A tyrosine on a β-strand marks this site on a predicted N-acyltransferase of the GNAT family from Nitrosovibrio sp. Nv17. Beside the strand lie helices bearing both nonpolar and charged side chains. Every structure and binding effect described here comes from calculation rather than experiment.

Target sequence: MDDSRIVSAIPAYTLRAASWQRDEAALRSVRESVFVQEQHVPPELEWDGLDAHCLHLLAVDAAGRALGTARLLLADGILGRMAVLKPVRGCGIGSALLARMVEEAKKRQMQEVVLNAQLRAQAFYTRFGFRGSGETFSDAGICHIRMSLKLT

Starting sequence of the 72-residue minibinder: QDVTVYPLGLTREEEEALMRELGFEPIPDDDDPIFRYRPAGAEGDGEATAYGVPRDDDPDRYEVLIDTDLRR

Here is the predicted structure of the unmutated complex.
């Protein structure tokens, strides 16, 4: 077999809508691993009390194990908490989560989606049509830039 | 609405060809990096039920996303 240009190591998986009420344990597990343990985000900044007011997405494998997540604060159109577990990065899960969340925002007729991107992730969001604006700023010791995507 | 993601890493041409083979037709959309599809022959302005999404590690490769909520 000589098709080395395709190196996906993971099987098909599901993206599903999630709610804090039903899915808190799975959502916490991914975000604890990525943000608190790996990135050292202080827990009081990670757990900000807004999760019950967000649409959440989960990427789950065939066994139901969570692989990644994102959230959209519906009142303000703020996308955040984009996380993919380290062993399954580079397999397209982040792109799939982002694309699905943009589709959810479009279905809800939102005017735009906004986020604060770590500078190292700016190219990723730019590929999906997000545009940066304003000055860079520090958040939890990491440089960020505000980015937005117009949906109308 | 659940979506099944097939992480095949296809080129744009392979992704579109597979979608058409599966019975989807493209929904035209200017300047959008996401390619959207609906079942071929759907009446009216049917919303997208399948998607080609560029990968985060190689923007020339695409994942296939298909709504698992079925159709008719």
């Amino acid at each position: 077999m000589d098709d080395s240009r395709i190196v996906s190591a993971i099987p098909a998986y599901t993206l599903r809508a999630a709610s804090w009420q039903r899915d808190e344990a799975a959502l916490r597990s991914v975000r604890e691993s990525v943000f608190v343990q790996e990135q050292h985000v202080p827990p009081e900044l990670e757990w900000d009390g807004l999760d019950a007011h967000c649409l959440h997405l989960l990427a789950v494998d065939a066994a139901g194990r969570a692989l990644g997540t994102a959230r959209l604060l519906l009142a303000d159109g703020i996308l955040g908490r984009m996380a993919v577990l380290k062993p399954v990065r580079g397999c397209g899960i982040g792109s799939a989560l982002l694309a699905r969340m943009v589709e959810e925002a479009k279905k809800r007729q939102m005017q735009e989606v906004v986020l604060n991107a770590q500078l190292r992730a700016q190219a990723f969001y730019t590929r999906f049509g997000f545009r940066g604006s304003g000055e860079t700023f520090s958040d939890a010791g990491i440089c960020h830039i505000r980015m937005s995507l117009k949906l109308t | 609405q659940d979506v099944t993601v097939y992480p095949l890493g296809l080129t744009r041409e392979e992704e579109e060809a597979l979608m058409r083979e599966l019975g989807f037709e493209p929904i035209p959309d200017d300047d959008d990096p996401i390619f959207r599809y609906r079942p071929a022959g759907a009446e009216g302005d049917g919303e997208a039920t399948a998607y080609g999404v560029p990968r985060d590690d190689d923007p020339d490769r695409y994942e296939v996303l298909i709504d698992t909520d079925l159709r008719r």

In the starting model, the binder's first strand pairs with the target's Tyr13 and Leu15, while other strands and loops cover the helical surface around the target's Ala99, Glu103 and Phe128. Each variant makes one substitution in the binder and is compared with the parent sequence, the best design up to that point.

What happens with glutamine in place of Val3, in the binder's first strand?

Result: Predicted affinity decreases. Val3 forms a backbone hydrogen bond with the target's Leu15 and lies against its Arg100. Glutamine keeps both contacts and adds a hydrogen bond to Arg100, while the binder's Glu63 meets the target's Gly92. These gains do not explain the decline, but the polar side chain may support the strand less well than a nonpolar one. Val3 stays.

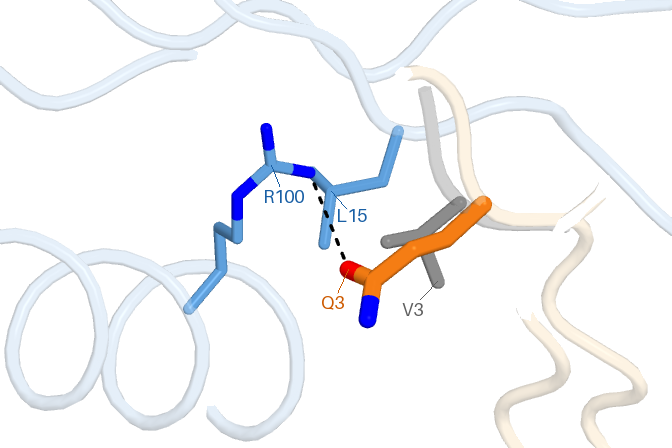
Glutamine in place of Val3 near the target's Leu15 and Arg100, with the old side chain gray, the new one orange and target residues blue. Only one of the repeated predictions is pictured each time, with dashes for its possible hydrogen bonds; a bond that most other predictions lack is treated as absent in the text.

How does the binder fare with leucine in place of Glu63, in its fifth strand?

Result: Predicted binding is improved. Glutamate only grazes the target's Cys91, whereas leucine settles against its Gly92. Glycine has no side chain, so a nonpolar group can approach the backbone closely, probably at less cost than a carboxylate that must shed water. Leu63 joins the parent sequence.

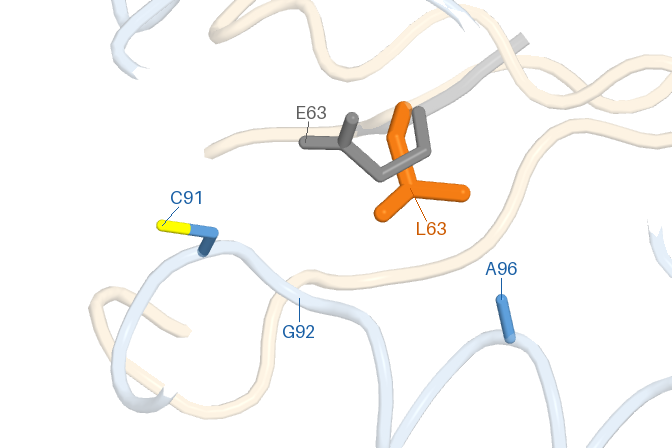
Leucine in place of Glu63, with the target's Cys91, Gly92 and Ala96.

What is the effect of isoleucine in place of Val3?

Result: The substitution is predicted to be neutral. Isoleucine keeps the backbone bond to the target's Leu15 and the contact with Arg100. It loses the packing against Leu15 that valine has in this parent, and the binder's Asp2 leaves the target's Arg16. Both side chains are nonpolar and β-branched, which may make them interchangeable here. Valine is retained.

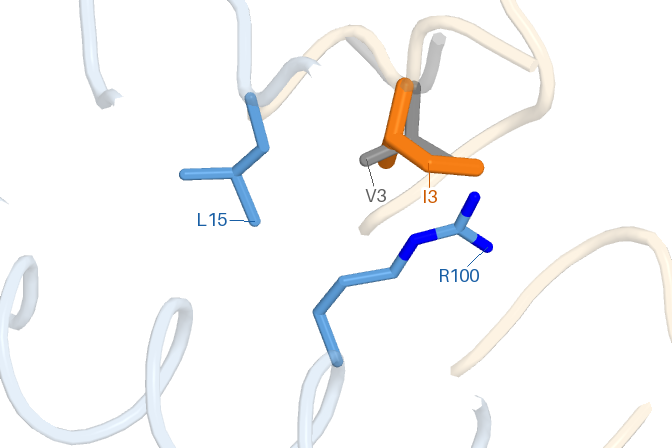
Isoleucine in place of Val3, beside the target's Leu15 and Arg100.

What follows from tyrosine in place of Arg36, in the third strand?

Result: This variant is inferior by the score. Arginine rests against the target's Glu103 and forms a salt bridge with it, although it also sits near the like charge of Lys106. Tyrosine trades all this for a hydrogen bond to Lys106. The ring may fit this spot poorly, and the comparison does not show that the salt bridge itself is needed. Arg36 stays.

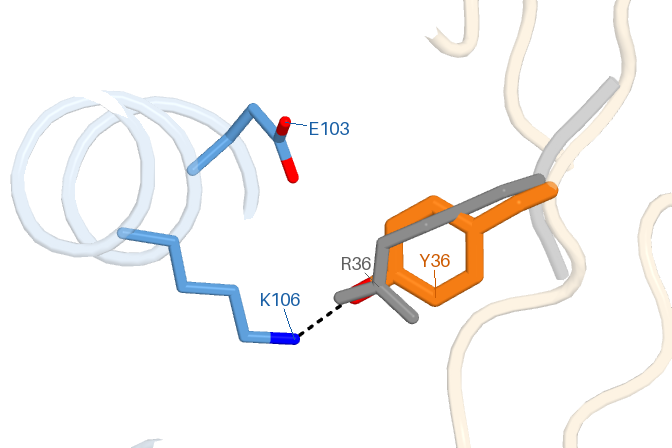
Tyrosine in place of Arg36, with the target's Glu103 and Lys106.

What about lysine in place of Gly9, in the loop after the first strand?

Result: Predicted affinity increases. Glycine brushes the target's Arg5 and Val7, and lysine has no lasting contact with the target. Elsewhere, the target's Arg127 gains packing from the binder's Pro33 and a backbone hydrogen bond from Pro59. The benefit may be indirect, perhaps through a less flexible loop, but local contacts do not explain it. Lys9 is carried forward with Leu63.

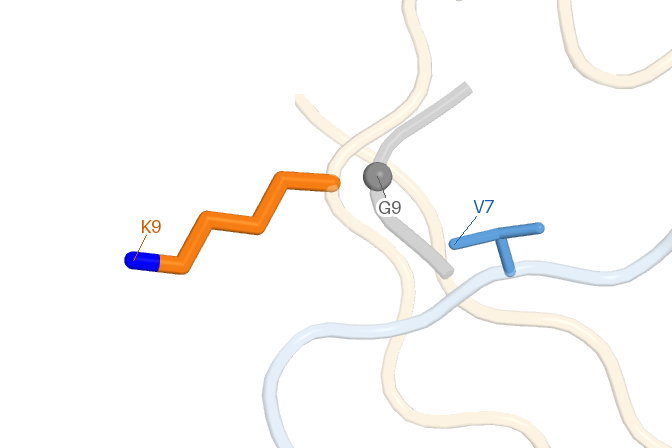
Lysine in place of Gly9, shown with the target's Val7.

How does asparagine in place of Ile34, a loop residue, compare?

Result: Predicted binding is greatly reduced. Isoleucine nestles against the target's Ala99 and Phe128, which asparagine hardly reaches. The binder's Pro7 gains the target's Ser8, but Asp2, Val3 and Pro59 all lose contacts. A short polar amide is probably a poor cover for a patch made of a methyl group and an aromatic ring. Ile34 is kept.

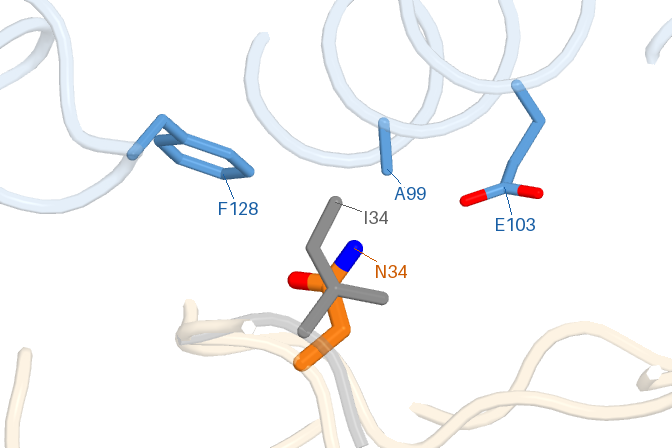
Asparagine in place of Ile34, with the target's Ala99, Glu103 and Phe128.

What happens with phenylalanine in place of Leu70, near the binder's C-terminus?

Result: Predicted binding is essentially unchanged. Leucine makes no persistent contact, and phenylalanine only skims the target's Met1. A larger nonpolar group presumably adds little when it has so little surface to cover. The parent sequence stands.

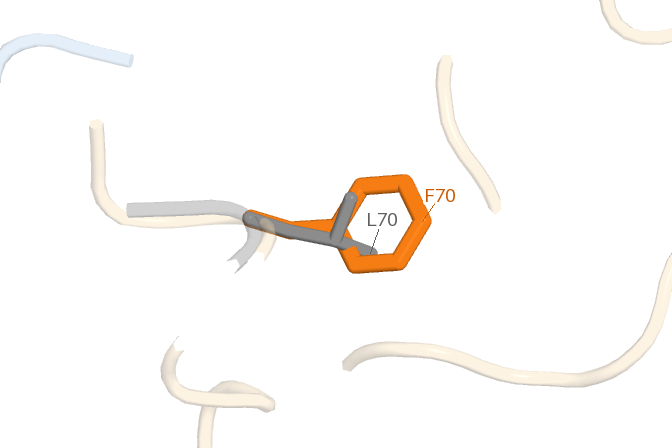
Phenylalanine in place of Leu70, with no target residue close enough to draw.

What is the effect of alanine in place of Pro7, just past the first strand?

Result: The substitution is predicted to be strongly deleterious. Proline fits against the target's Ile10, Pro11 and Tyr13, while alanine makes only glancing contact with Ala12, Tyr13 and Cys91. The neighboring strand also rearranges. The binder's Thr4, Val5 and Tyr6 gain contacts with the target's Pro11, Ala12 and Ala9, respectively, and Asp2 and Val3 lose packing. The proline ring likely both fills this spot and holds the strand in position, and it stays.

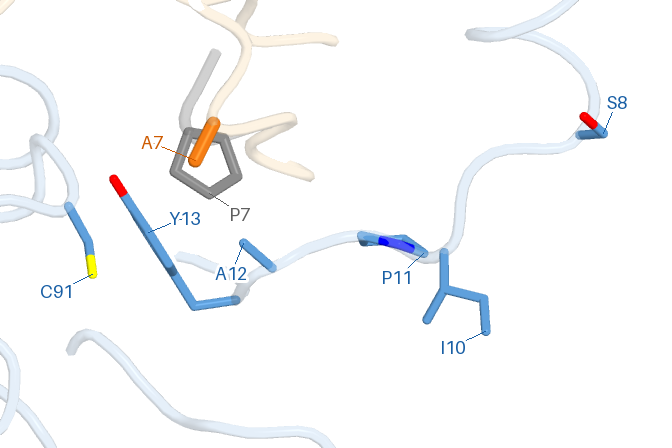
Alanine in place of Pro7, with the target's Ser8, Ile10 through Tyr13, and Cys91.

What follows from glutamine in place of Glu15, in the binder's first helix?

Result: Predicted affinity holds about level. Neither side chain engages the target steadily, although the binder's Leu10 gains contact with the target's Arg5. Removing a charge away from the interface appears to matter little. Glu15 remains.

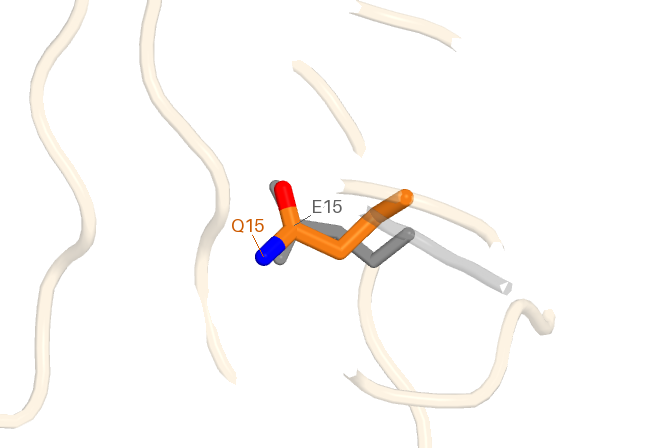
Glutamine in place of Glu15, with no target residue near enough to show.

How does the binder fare with leucine in place of Arg71, in its tail?

Result: The two sequences are about equal by the score. Arginine's salt bridge with the target's Asp3 disappears, and leucine finds no stable partner. The binder's Pro59 also loses its bond to the target's Arg127. A salt bridge between two chain ends may be too mobile and exposed to contribute much. The parent keeps Arg71.

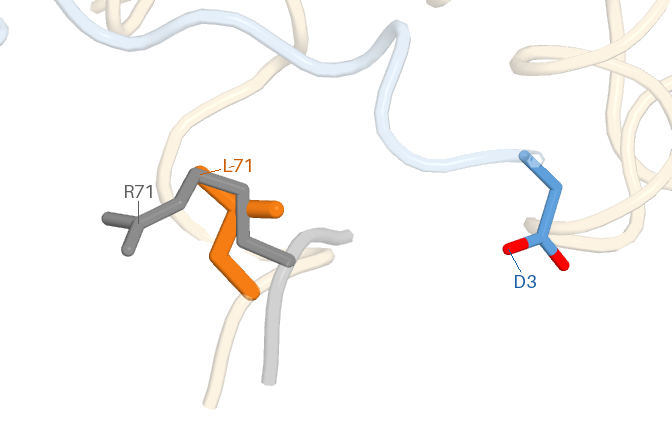
Leucine in place of Arg71, with the target's Asp3.

What about leucine in place of Arg36?

Result: This substitution is expected to hurt. Arginine's packing and salt bridge with the target's Glu103 give way to a faint touch, and the binder's Val3 loses packing against the target's Leu15. Like tyrosine, leucine may be awkward bulk beside the charged Glu103 and Lys106. It is not adopted.

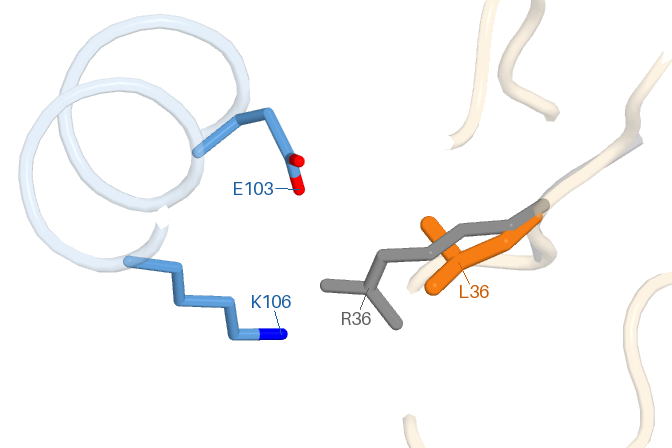
Leucine in place of Arg36, near the target's Glu103 and Lys106.

How does phenylalanine in place of Val3 compare?

Result: Predicted binding is about the same. The backbone bond to the target's Leu15 and the contact with Arg100 survive, though packing against Leu15 does not. The target's Arg100 swaps a hydrogen bond with the binder's Gln1 for one with Tyr51, and the binder's Pro7 and Lys9 gain contacts with the target's Ser8 and Val7. The position seems to accept nonpolar side chains of quite different sizes. Val3 stays.

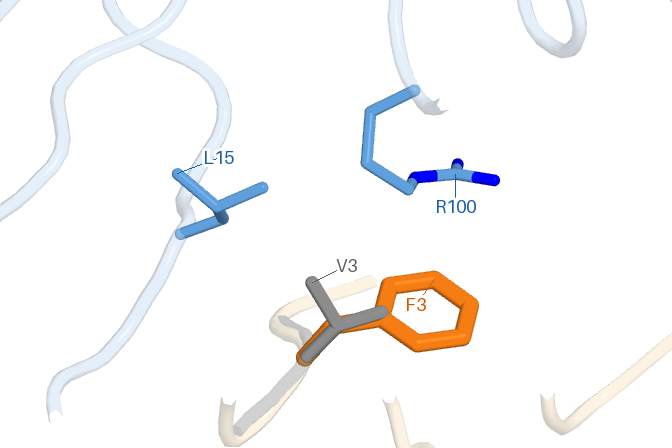
Phenylalanine in place of Val3, with the target's Leu15 and Arg100.

What happens with serine in place of Arg36?

Result: The change is predicted to be neutral. Serine scarcely reaches the target's Glu103, so the salt bridge is gone, as is the like-charge pairing with Lys106. The binder's Pro33 also loses contact with the target's Arg127. The salt bridge therefore looks dispensable, perhaps because the nearby repulsion offsets it. The parent sequence is unaltered.

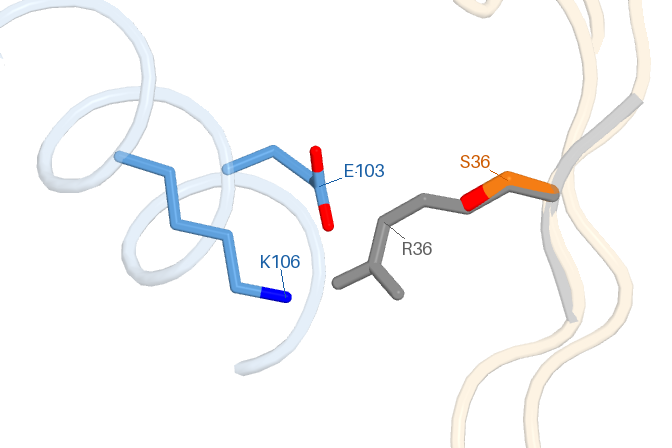
Serine in place of Arg36, beside the target's Glu103 and Lys106.

What is the effect of threonine in place of Val5, in the first strand?

Result: Predicted affinity decreases sharply. Valine makes a backbone hydrogen bond with the target's Tyr13 and tucks its side chain among Tyr13, Leu15 and Ala96. The variant cannot be placed reliably on the target, so its contacts are unknown. Threonine has nearly valine's shape, which suggests that a hydroxyl is poorly tolerated in this nonpolar pocket. Valine is retained.

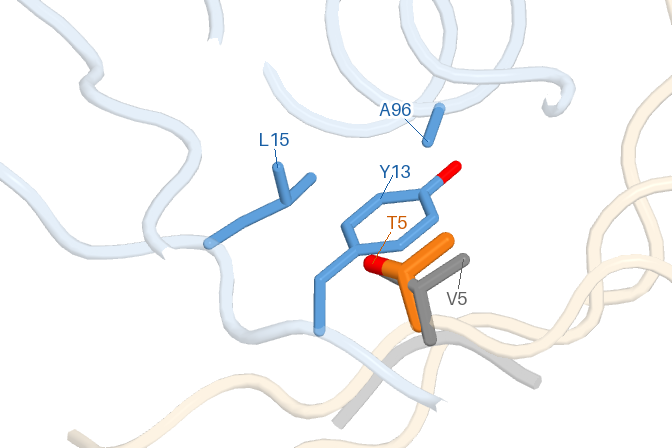
Threonine in place of Val5, laid onto the parent's pose, with the target's Tyr13, Leu15 and Ala96.

What follows from methionine in place of Thr4, in the same strand?

Result: Predicted binding is reduced. Threonine lightly touches the target's Ala12 and Tyr13. Methionine makes firmer contact with Ala12, but the binder's Asp2 and Val3 lose packing against the target's Arg16 and Leu15. The β-branched threonine may keep the strand better aligned, and it stays.

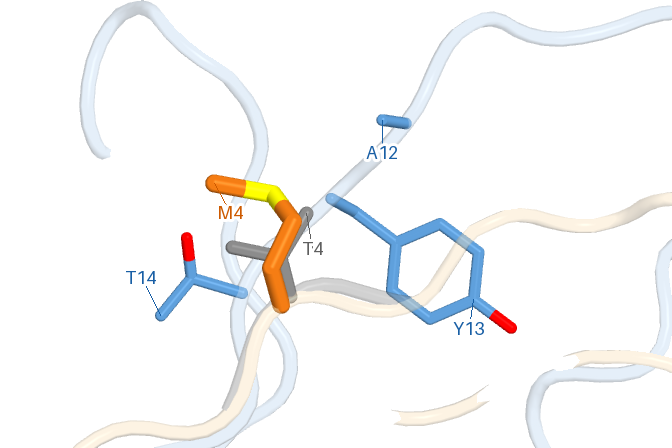
Methionine in place of Thr4, with the target's Ala12, Tyr13 and Thr14.

How does the binder fare with lysine in place of Val5?

Result: The variant is far inferior by the score. As with threonine, no dependable binding arrangement emerges. A long, charged side chain probably cannot occupy valine's nonpolar seat among the target's Tyr13, Leu15 and Ala96. Val5 remains.

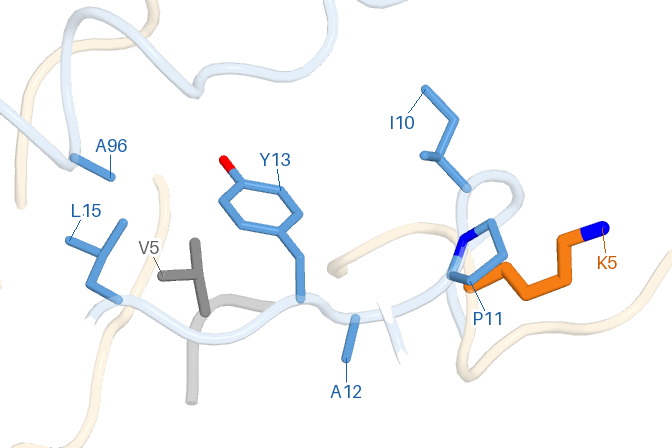
Lysine in place of Val5, laid onto the parent's pose, with the target's Ile10 through Tyr13, Leu15 and Ala96.

What about asparagine in place of Arg36?

Result: The substitution is predicted to be deleterious. Asparagine gives up the salt bridge and keeps only marginal contact with the target's Glu103. Serine does the same without penalty, so the contacts do not explain the difference. Asparagine's low preference for β-strands may contribute. Arg36 is kept.

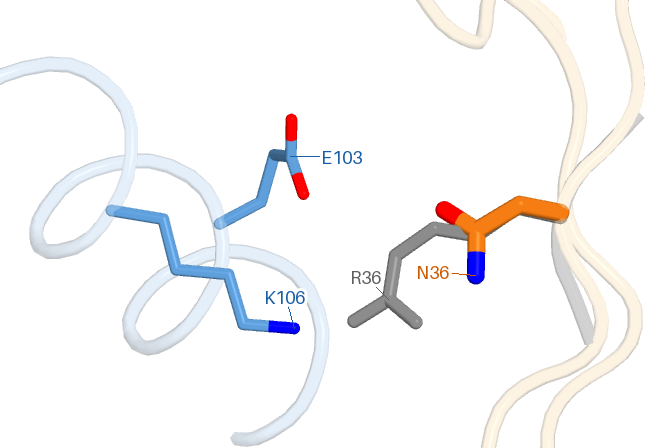
Asparagine in place of Arg36, with the target's Glu103 and Lys106.

How does aspartate in place of Pro54, in the fourth strand, compare?

Result: This substitution is expected to hurt badly. Proline lies against the target's Arg127 and Phe128, and its backbone hydrogen-bonds to Ser95. Aspartate has only weak contact with Ser95 and Arg127, and forms no salt bridge. The binder's Val3, Val53 and Pro59 also lose contacts, while Pro7 gains a bond to the target's Ser8. This surface seems to suit a rigid nonpolar ring better than a charge, and Pro54 stays.

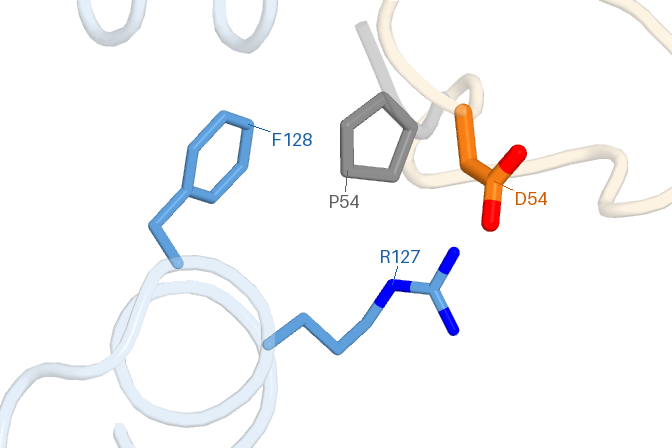
Aspartate in place of Pro54, with the target's Arg127 and Phe128.

What happens with leucine in place of Pro7?

Result: Predicted affinity decreases. Leucine forms a backbone hydrogen bond with the target's Pro11 and meets Tyr13 and Cys91, but gives up proline's packing against Ile10 and Pro11. The binder's Arg55 gains contact with Cys91, while Val5 loses its packing against Tyr13. Leucine's bulk may explain why it costs less than alanine, though neither has proline's constrained shape. Pro7 is retained.

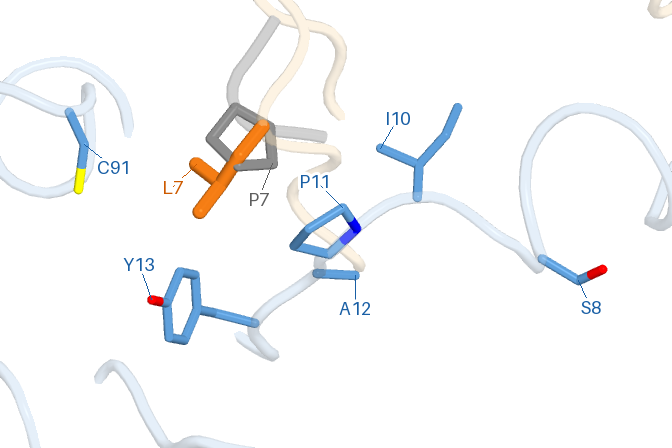
Leucine in place of Pro7, with the target's Ser8, Ile10 through Tyr13, and Cys91.

The best design overall has leucine in place of Glu63 and lysine in place of Gly9. It is predicted to bind better than the starting design, and its interface is modelled with confidence.

Final sequence: QDVTVYPLKLTREEEEALMRELGFEPIPDDDDPIFRYRPAGAEGDGEATAYGVPRDDDPDRYLVLIDTDLRR

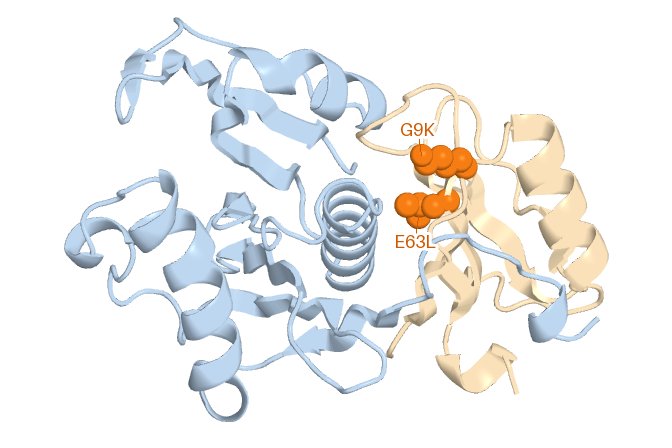
The whole final complex, with the target pale blue, the binder pale orange and the side chains that differ from the start as orange spheres.

The predictions favor a binder that pairs a strand with the target's Tyr13 and Leu15 and covers the adjacent nonpolar surface closely. The most sensitive binder positions tested are Val5, among the target's Tyr13, Leu15 and Ala96; Pro7, against Ile10, Pro11 and Tyr13; Ile34, on Ala99 and Phe128; and Pro54, on Arg127 and Phe128. They favor compact aliphatic side chains at positions 5 and 34 and proline at 7 and 54. Around this core, the models prefer a nonpolar residue at binder position 3, threonine over methionine at 4, leucine over glutamate at 63 and, for less clear reasons, lysine over glycine at 9. Position 36 does best with arginine or serine, while positions 15, 70 and 71 tolerate the substitutions tried.

The predictions argue against polar or charged groups on the nonpolar patches, against replacing either of those prolines, and against tyrosine, leucine or asparagine at position 36. They also caution against valuing an added hydrogen bond or an exposed salt bridge above a close nonpolar fit.